The target is the head-tail connector protein of Clostridium perfringens.

Target sequence: MKDLNIEFVKQYLKVDFPDDDLLIDTIIKGTKSYIISYTGLKKDEVDKIEELKFAALLLIEQMYSNRSALVETDKINFALTTILDMHARNNL

Starting minibinder sequence: MNEREKNIERLFAAVGAELEKLKEEEVEKVLKEGKSEKEAERELERIKREFERAFETLAKLKERALAQ

The two are predicted to dock like this:
């Protein structure tokens, strides 16, 4: 997840104004902390797993944007949970 | 509360904790910068308003996520 910076995330969210930069930056950091807590992995381990970047983007979008393309919440939640559980440490 | 709702609560709690930490860091910077009392007071009030708006927005986003 080391490529998950505010410029990249803003492009993904289609946000081209600065008004929510504090909120978006905070959401990015909080999402990383959530994924670390959920998986039990170390930060450097999480940074190496590309699927967790995708999981992070899904979470960020759910928090920030209510896009109609993501209205199928059940399918997105299954994909998200599957990705997180695949990489969770065995002491779960 | 079901498992999806629990995960939403945990996610937004993590984001709220980061927002609070960032607010504390900004306040600390102002207190360390050696500004006049008047300038420091103005900066602290600006920080307070900015973060209050961010917390309010975060709360609205959480309510939308739970309402699905």
């Amino acid at each position: 997840m080391k490529d998950l910076n505010i410029e990249f995330v803003k492009q993904y969210l289609k946000v081209d104004f600065p008004d929510d930069d504090l909120l978006i930056d905070t959401i990015i950091k909080g999402t990383k902390s959530y994924i670390i807590s959920y998986t039990g992995l170390k930060k450097d381990e999480v940074d190496k797993i590309e699927e967790l970047k995708f999981a992070a983007l899904l979470l960020i979008e759910q928090m920030y944007s209510n896009r109609s393309a993501l209205v199928e919440t059940d399918k997105i939640n299954f994909a998200l949970t599957t990705i997180l559980d695949m990489h969770a440490r065995n002491n779960l | 509360m079901n498992e999806r709702e629990k995960n939403i609560e945990r996610l937004f709690a993590a984001v709220g904790a980061e927002l609070e930490k960032l607010k504390e860091e900004e306040v600390e910077k102002v207190l360390k910068e050696g500004k006049s009392e008047k300038e420091a007071e103005r900066e602290l009030e600006r920080i307070k308003r900015e973060f209050e708006r961010a917390f309010e927005t975060l709360a609205k986003l959480k309510e939308r996520a739970l309402a699905q």

Every structure and binding effect described here is predicted by computation rather than measured.

## Leu11 to Phe and Ala14 to Leu

In the binder's first helix, Leu11 rests against target Tyr34 and Met63, and Ala14 against Tyr34. When Leu11 to Phe and Ala14 to Leu are introduced into the starting design, predicted binding is weakened. No reliable bound arrangement emerges. The larger side chains may crowd Tyr34, though neither can be singled out. The starting design remains the template, the best design so far.

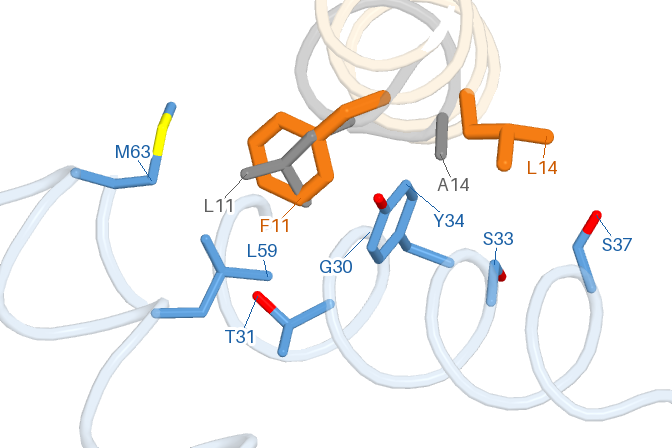
Leu11 to Phe and Ala14 to Leu, with old side chains gray, new ones orange and target residues, including Tyr34 and Met63, blue. Here and below, any dashes link polar atoms that lie close in one sampled model; only those that persist from model to model count as bonds in the text.

## Asn2 to Ser

Binder Asn2 lies in the opening loop and makes no lasting target contact. Computed affinity following Asn2 to Ser turns out essentially unchanged. Serine also stays clear of the target, and the template is kept.

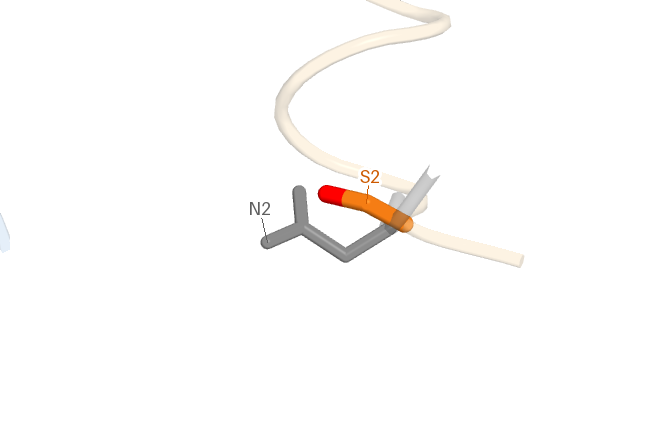
Asn2 to Ser, with no target residue near enough to draw.

## Ala54 to Val

Ala54, in the binder's second helix, only grazes target Leu22 and Leu23. The substitution evaluated is Ala54 to Val, and the variant is predicted to bind far more tightly than the template. Valine settles against both leucines, its two extra methyl groups probably filling a hydrophobic gap. This variant becomes the template.

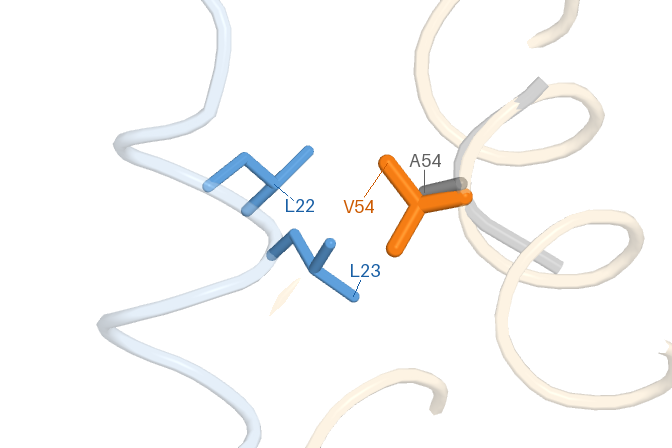
Ala54 to Val beside target Leu22 and Leu23.

## Glu50 to Phe and Ala65 to Leu

On the binder's second helix, Glu50 leans on target Leu22, while Ala65 has no consistent partner. When Glu50 to Phe and Ala65 to Leu are introduced, modelled binding is greatly weakened. The variant cannot be placed with confidence, so the cause is unresolved, but added hydrophobicity is evidently no guarantee of improvement.

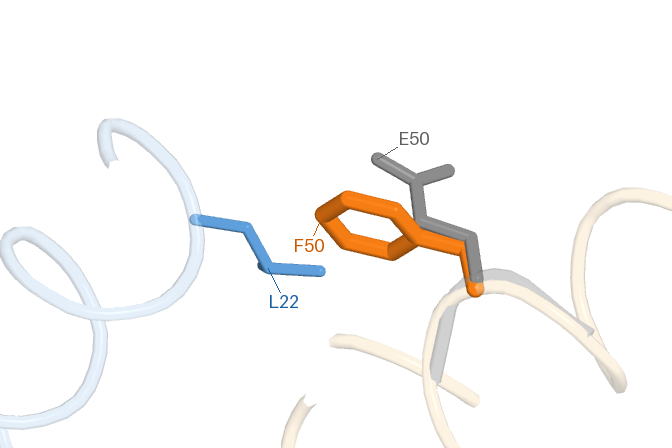
Glu50 to Phe near target Leu22, overlaid on the template's pose.

## Arg42 to Ala

Binder Arg42 sits in the second helix, outside the interface. Predicted affinity following Arg42 to Ala is about the same. Alanine finds no partner either, suggesting that the charge here matters little to recognition. The template keeps arginine.

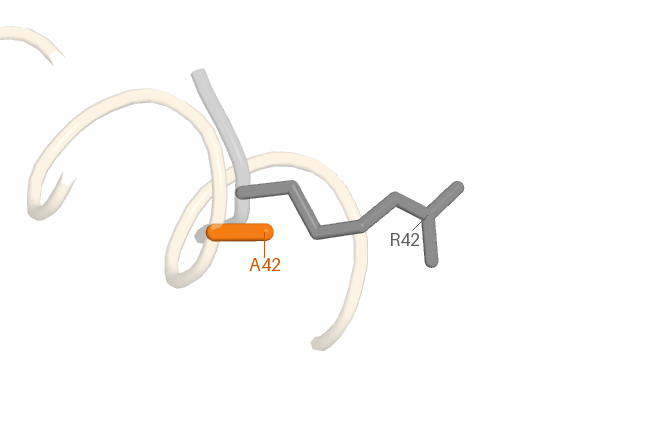
Arg42 to Ala, with no target residue within drawing range.

## Glu18 to Gln and Leu22 to Phe

In the binder's first helix, Glu18 lies against target Lys29 and Gly30, and the binder's own Leu22 against target Thr26. Glu18 to Gln and Leu22 to Phe are evaluated together, giving a much looser predicted binder. Its position on the target is uncertain. Lost charge, added bulk or both could be responsible.

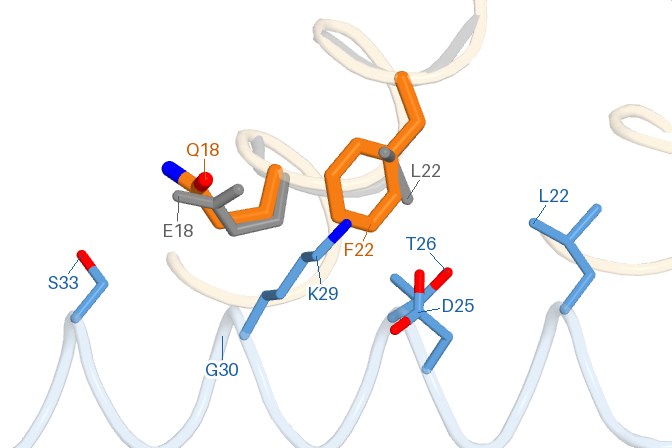
Glu18 to Gln and Leu22 to Phe, overlaid on the template's pose near target Thr26, Lys29 and Gly30.

## Asn2 to Ser and Phe51 to Tyr

Binder Phe51, in the second helix, contacts target Leu22, whereas Asn2 is unengaged. When Asn2 to Ser and Phe51 to Tyr enter the template, predicted binding falls sharply. Tyrosine still meets that leucine, and serine remains free. Since Asn2 to Ser was neutral earlier, the likely culprit is tyrosine's hydroxyl, which may be poorly accommodated.

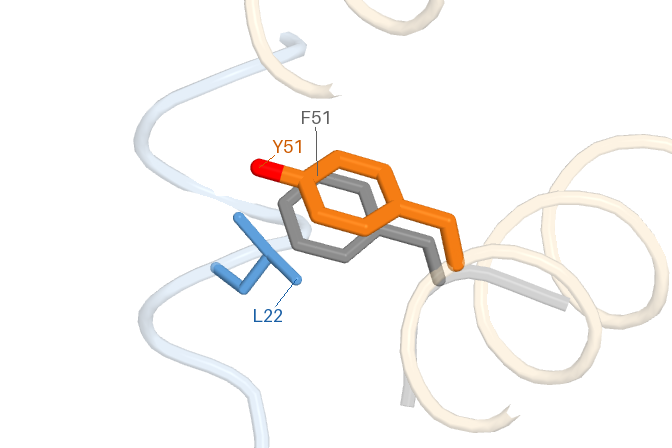
Phe51 to Tyr beside target Leu22.

## Phe51 to Leu

The template's Phe51 presents a flat ring to target Leu22. Computed affinity following Phe51 to Leu turns out far lower. The new leucine keeps the contact, but target Leu22 now meets binder Leu22 and loses binder Leu19. This rearrangement suggests that the ring's shape helps organize its neighbours.

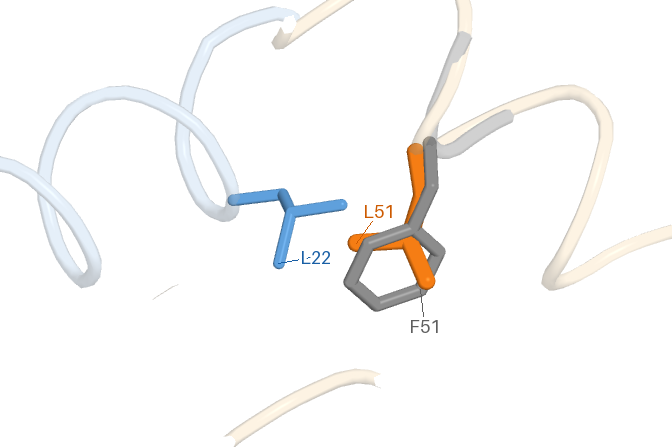
Phe51 to Leu next to target Leu22.

## Ala14 to Phe and Arg64 to Tyr

Binder Ala14 touches target Tyr34. Arg64, late in the second helix, lies along target Asn66 and Arg67 and hydrogen-bonds to the Asn66 backbone. The pair evaluated is Ala14 to Phe with Arg64 to Tyr, and the variant is expected to bind more loosely.

Phe14 spans target Ser33, Tyr34 and Ser37, while binder Glu18 loses target Gly30. Tyr64 retains both neighbours but lacks the hydrogen bond. Either loss might outweigh the wider reach of phenylalanine.

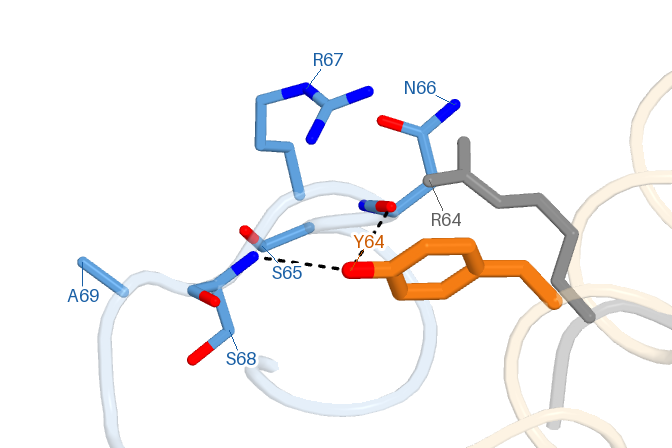
Arg64 to Tyr near target Asn66, Arg67 and Ala69.

## Gln68 to Met

Gln68, the binder's last residue, only brushes target Asn66 in this template. When Gln68 to Met is introduced, modelled binding is much weaker. Methionine skims target Asn66, Leu70, Val71 and Thr73 without settling. Such faint contacts do not explain so large a loss.

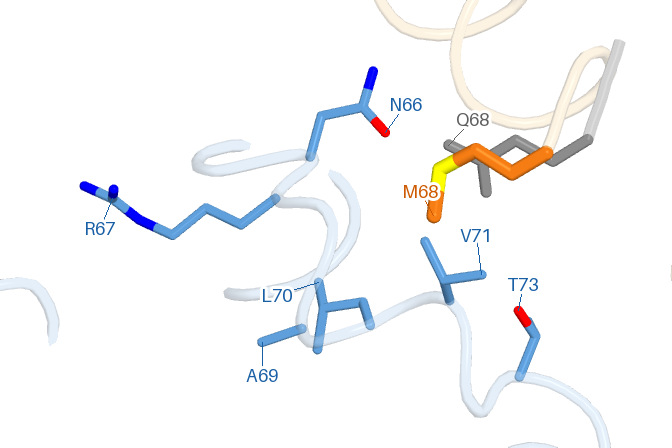
Gln68 to Met near target Asn66, Leu70, Val71 and Thr73.

## Leu22 to Met

Binder Leu22 rests on target Thr26. Predicted affinity following Leu22 to Met turns out essentially unchanged. Methionine keeps Thr26 and also reaches target Asp25, its flexible nonpolar chain apparently standing in for leucine without advantage. The template retains leucine.

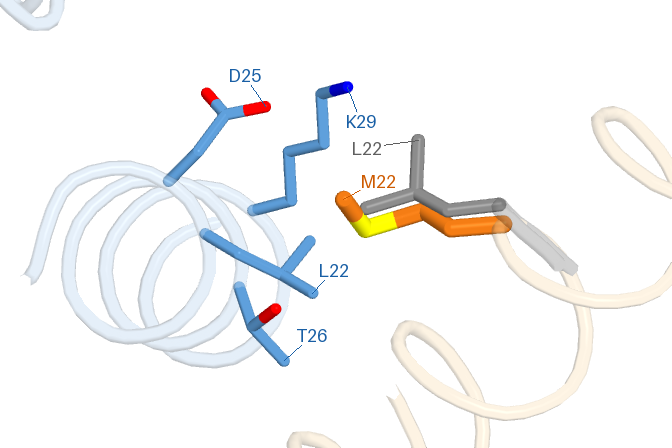
Binder Leu22 to Met near target Asp25, Thr26 and Lys29.

## Glu18 to Gly and Leu58 to Met

Binder Glu18 contacts target Lys29 and Gly30, and Leu58, in the second helix, contacts target Leu23. With Glu18 to Gly and Leu58 to Met under evaluation, the result is a far looser computed binder. No dependable complex is obtained. Glycine removes a charge and tends to destabilize helices, but methionine may share the blame.

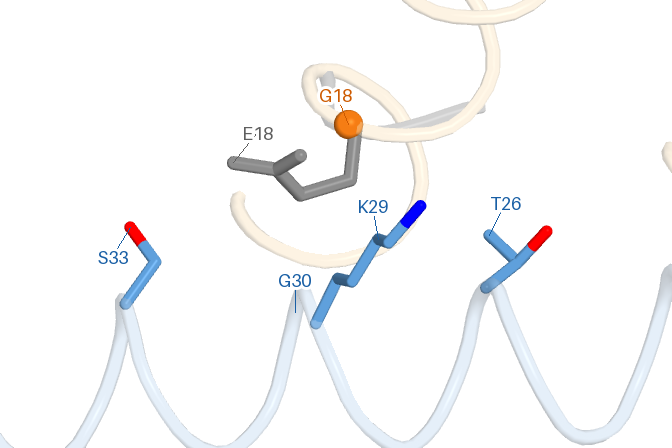
Glu18 to Gly, superimposed on the template's pose near target Lys29 and Gly30.

## Leu22 to Phe

Binder Leu22, the partner of target Thr26, is the only residue changed. When Leu22 to Phe is introduced, predicted binding is greatly weakened. The ring touches target Asp25, Thr26 and Lys29, so broader contact need not help. A rigid aromatic group probably suits this polar patch less well than leucine or methionine does.

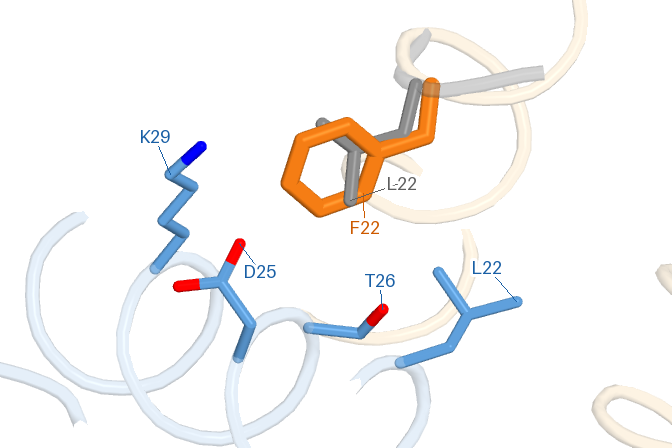
Binder Leu22 to Phe beside target Asp25, Thr26 and Lys29.

## Glu18 to Arg

Binder Glu18 places an acidic side chain by target Lys29 and Gly30. Modelled affinity following Glu18 to Arg turns out far lower. The bound geometry is uncertain, but repulsion between arginine and the positive lysine is a plausible cause.

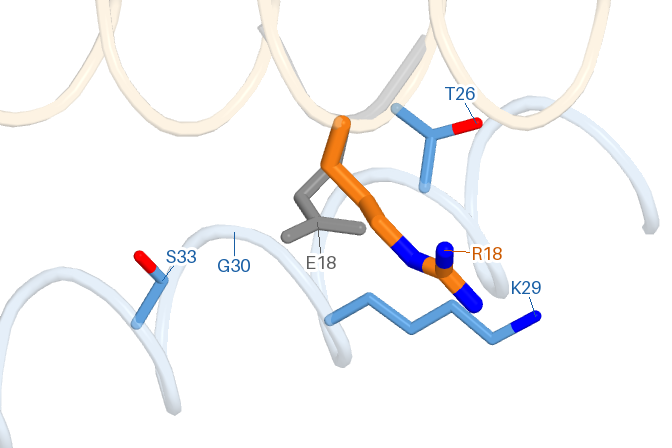
Glu18 to Arg, overlaid on the template's pose near target Lys29 and Ser33.

## Phe51 to Asp

Binder Phe51 makes a nonpolar contact with target Leu22. Here Phe51 to Asp is evaluated, and the variant is predicted to bind much more loosely. It adopts no trustworthy placement. Aspartate lacks the ring, and burying its charge against leucine would probably be costly.

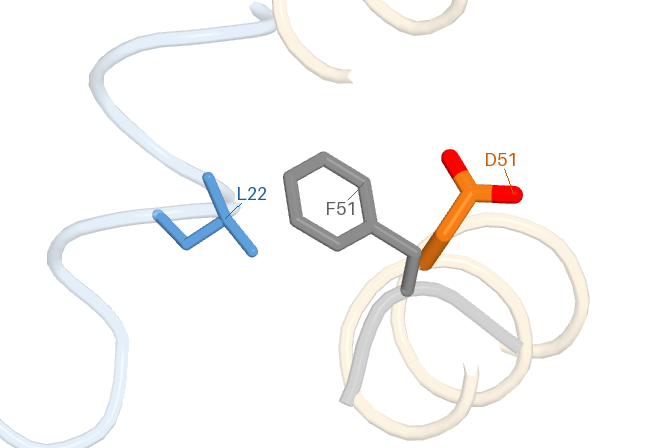
Phe51 to Asp, superimposed on the template's pose beside target Leu22.

## Glu18 to Asp

Binder Glu18 reaches target Lys29 and Gly30 with a side chain one methylene longer than aspartate's. When Glu18 to Asp is introduced, computed binding drops steeply. The complex cannot be modelled reliably. Charge alone appears insufficient, and glutamate's reach or its greater preference for helices may also count.

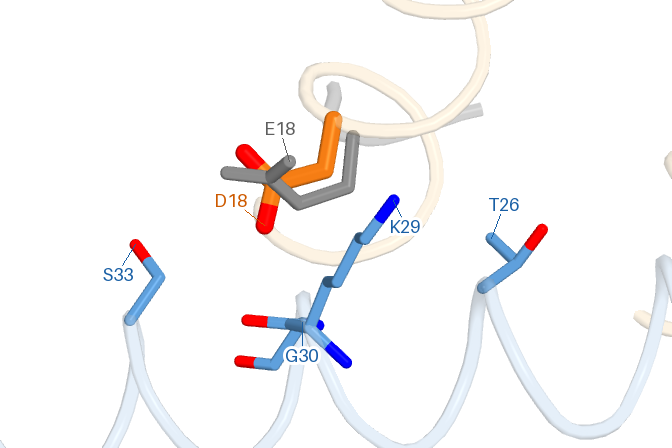
Glu18 to Asp, laid onto the template's pose near target Lys29 and Gly30.

## Phe51 to His and Ala65 to Met

Binder Phe51 touches target Leu22, while Ala65, near the end of the second helix, has no stable contact. Predicted affinity following Phe51 to His and Ala65 to Met turns out higher, and this variant becomes the template.

Histidine keeps a flat ring against target Leu22, and methionine reaches Ile76 and Phe78 in a target loop. The first helix also changes partners: binder Asn7 gains target Phe78, Arg10 gains Tyr38 and Leu11 gains Leu59, while binder Val15 loses target Thr26, Ile27 and Met63. Methionine's hold on the hydrophobic loop residues is a plausible explanation, but neither substitution is tested alone.

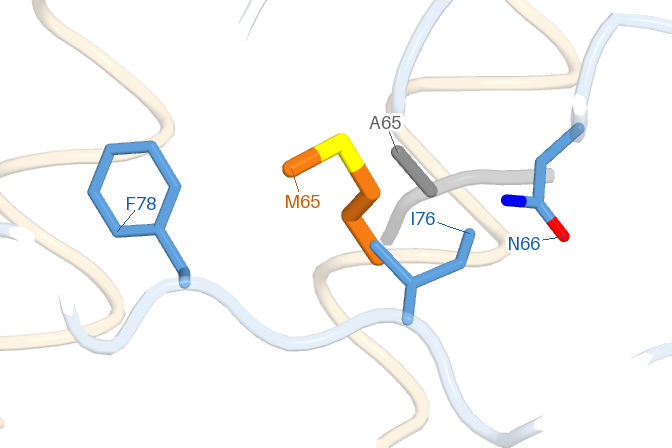
Ala65 to Met near target Asn66, Ile76 and Phe78.

## Val15 to Ala

In the new template, Val15 of the first helix rests on target Gly30. The variant evaluated, Val15 to Ala, is expected to bind about as tightly as the template. Alanine only grazes target Thr26 and Gly30, and binder Asn7, Arg10 and Leu22 lose target Phe78, Tyr38 and Thr26, respectively. These contacts seem to contribute little. Valine stays.

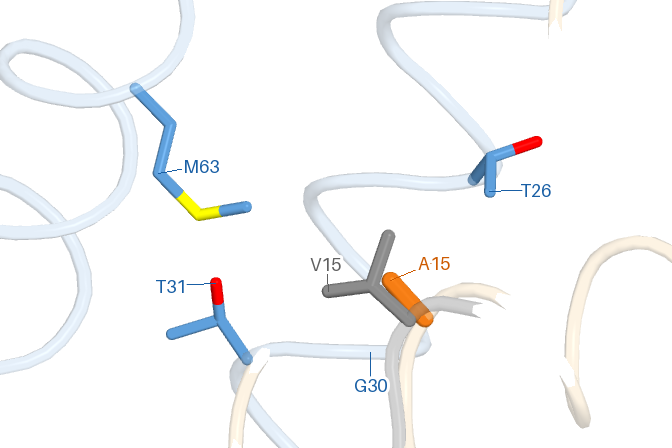
Val15 to Ala near target Thr26, Gly30 and Met63.

## Leu22 to Ala and Gln68 to Met

Binder Leu22 now contacts target Leu22, Thr26 and Lys29. Binder Gln68 lies against target Lys75 and Ile76 and hydrogen-bonds to the Ile76 backbone. When Leu22 to Ala and Gln68 to Met are introduced, predicted binding is left essentially unchanged, and the template stands.

Ala22 just brushes target Leu22, and Met68 skims target Asn66 and Thr73. Binder Val15 regains target Thr26, while Asn7 loses Phe78. The contacts leave unexplained why Gln68 to Met, so costly earlier, is tolerated here.

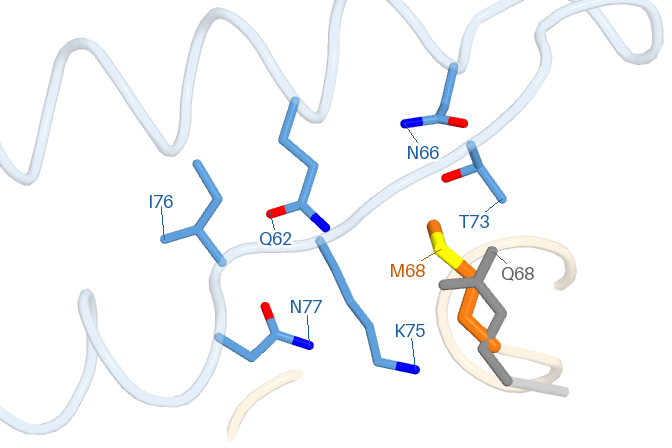
Gln68 to Met near target Asn66, Thr73, Lys75 and Ile76.

## What the predictions favor

The best design carries Ala54 to Val, Phe51 to His and Ala65 to Met. Its interface is modelled with confidence, and it is predicted to bind far better than the starting design.

Final sequence: MNEREKNIERLFAAVGAELEKLKEEEVEKVLKEGKSEKEAERELERIKREHERVFETLAKLKERMLAQ

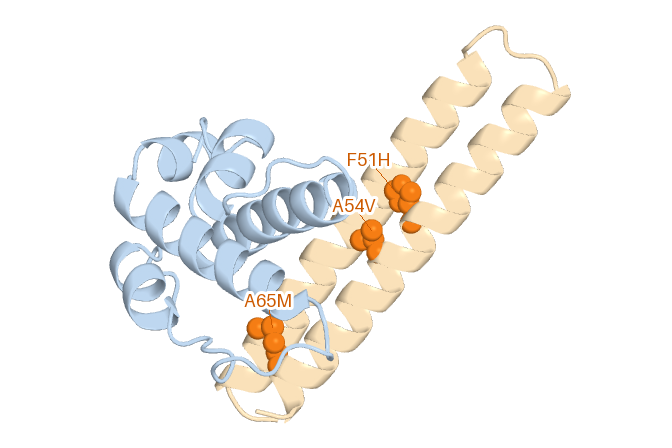
The final complex, with the target pale blue, the binder pale orange and side chains that differ from the start as orange spheres.

The predictions favor close nonpolar packing over target Leu22 and Leu23. Valine at binder position 54 gives the clearest gain, in a patch shared with binder Leu19, Glu50, Thr57 and Leu58. Position 51 appears to need an unsubstituted ring: phenylalanine serves, as does histidine alongside Met65, whereas variants with tyrosine, leucine or aspartate fare badly.

Along the binder's first helix, the predictions favor glutamate at 18, beside target Lys29, and leucine or methionine rather than phenylalanine at 22. Leu11 and Ala14 cover target Tyr34, and variants that enlarge them lose ground, although none isolates a single substitution. Position 15 accepts valine or alanine.

Binder Phe12 and Leu61 contact target Met63, Arg64 hydrogen-bonds to the backbone of target Asn66 and Arg67, and Met65 offers a long nonpolar chain to target Ile76 and Phe78. Glutamine is the safer choice at 68. The changes to avoid are altering Glu18, removing the ring at 51 and adding aromatic bulk where a side chain already fits.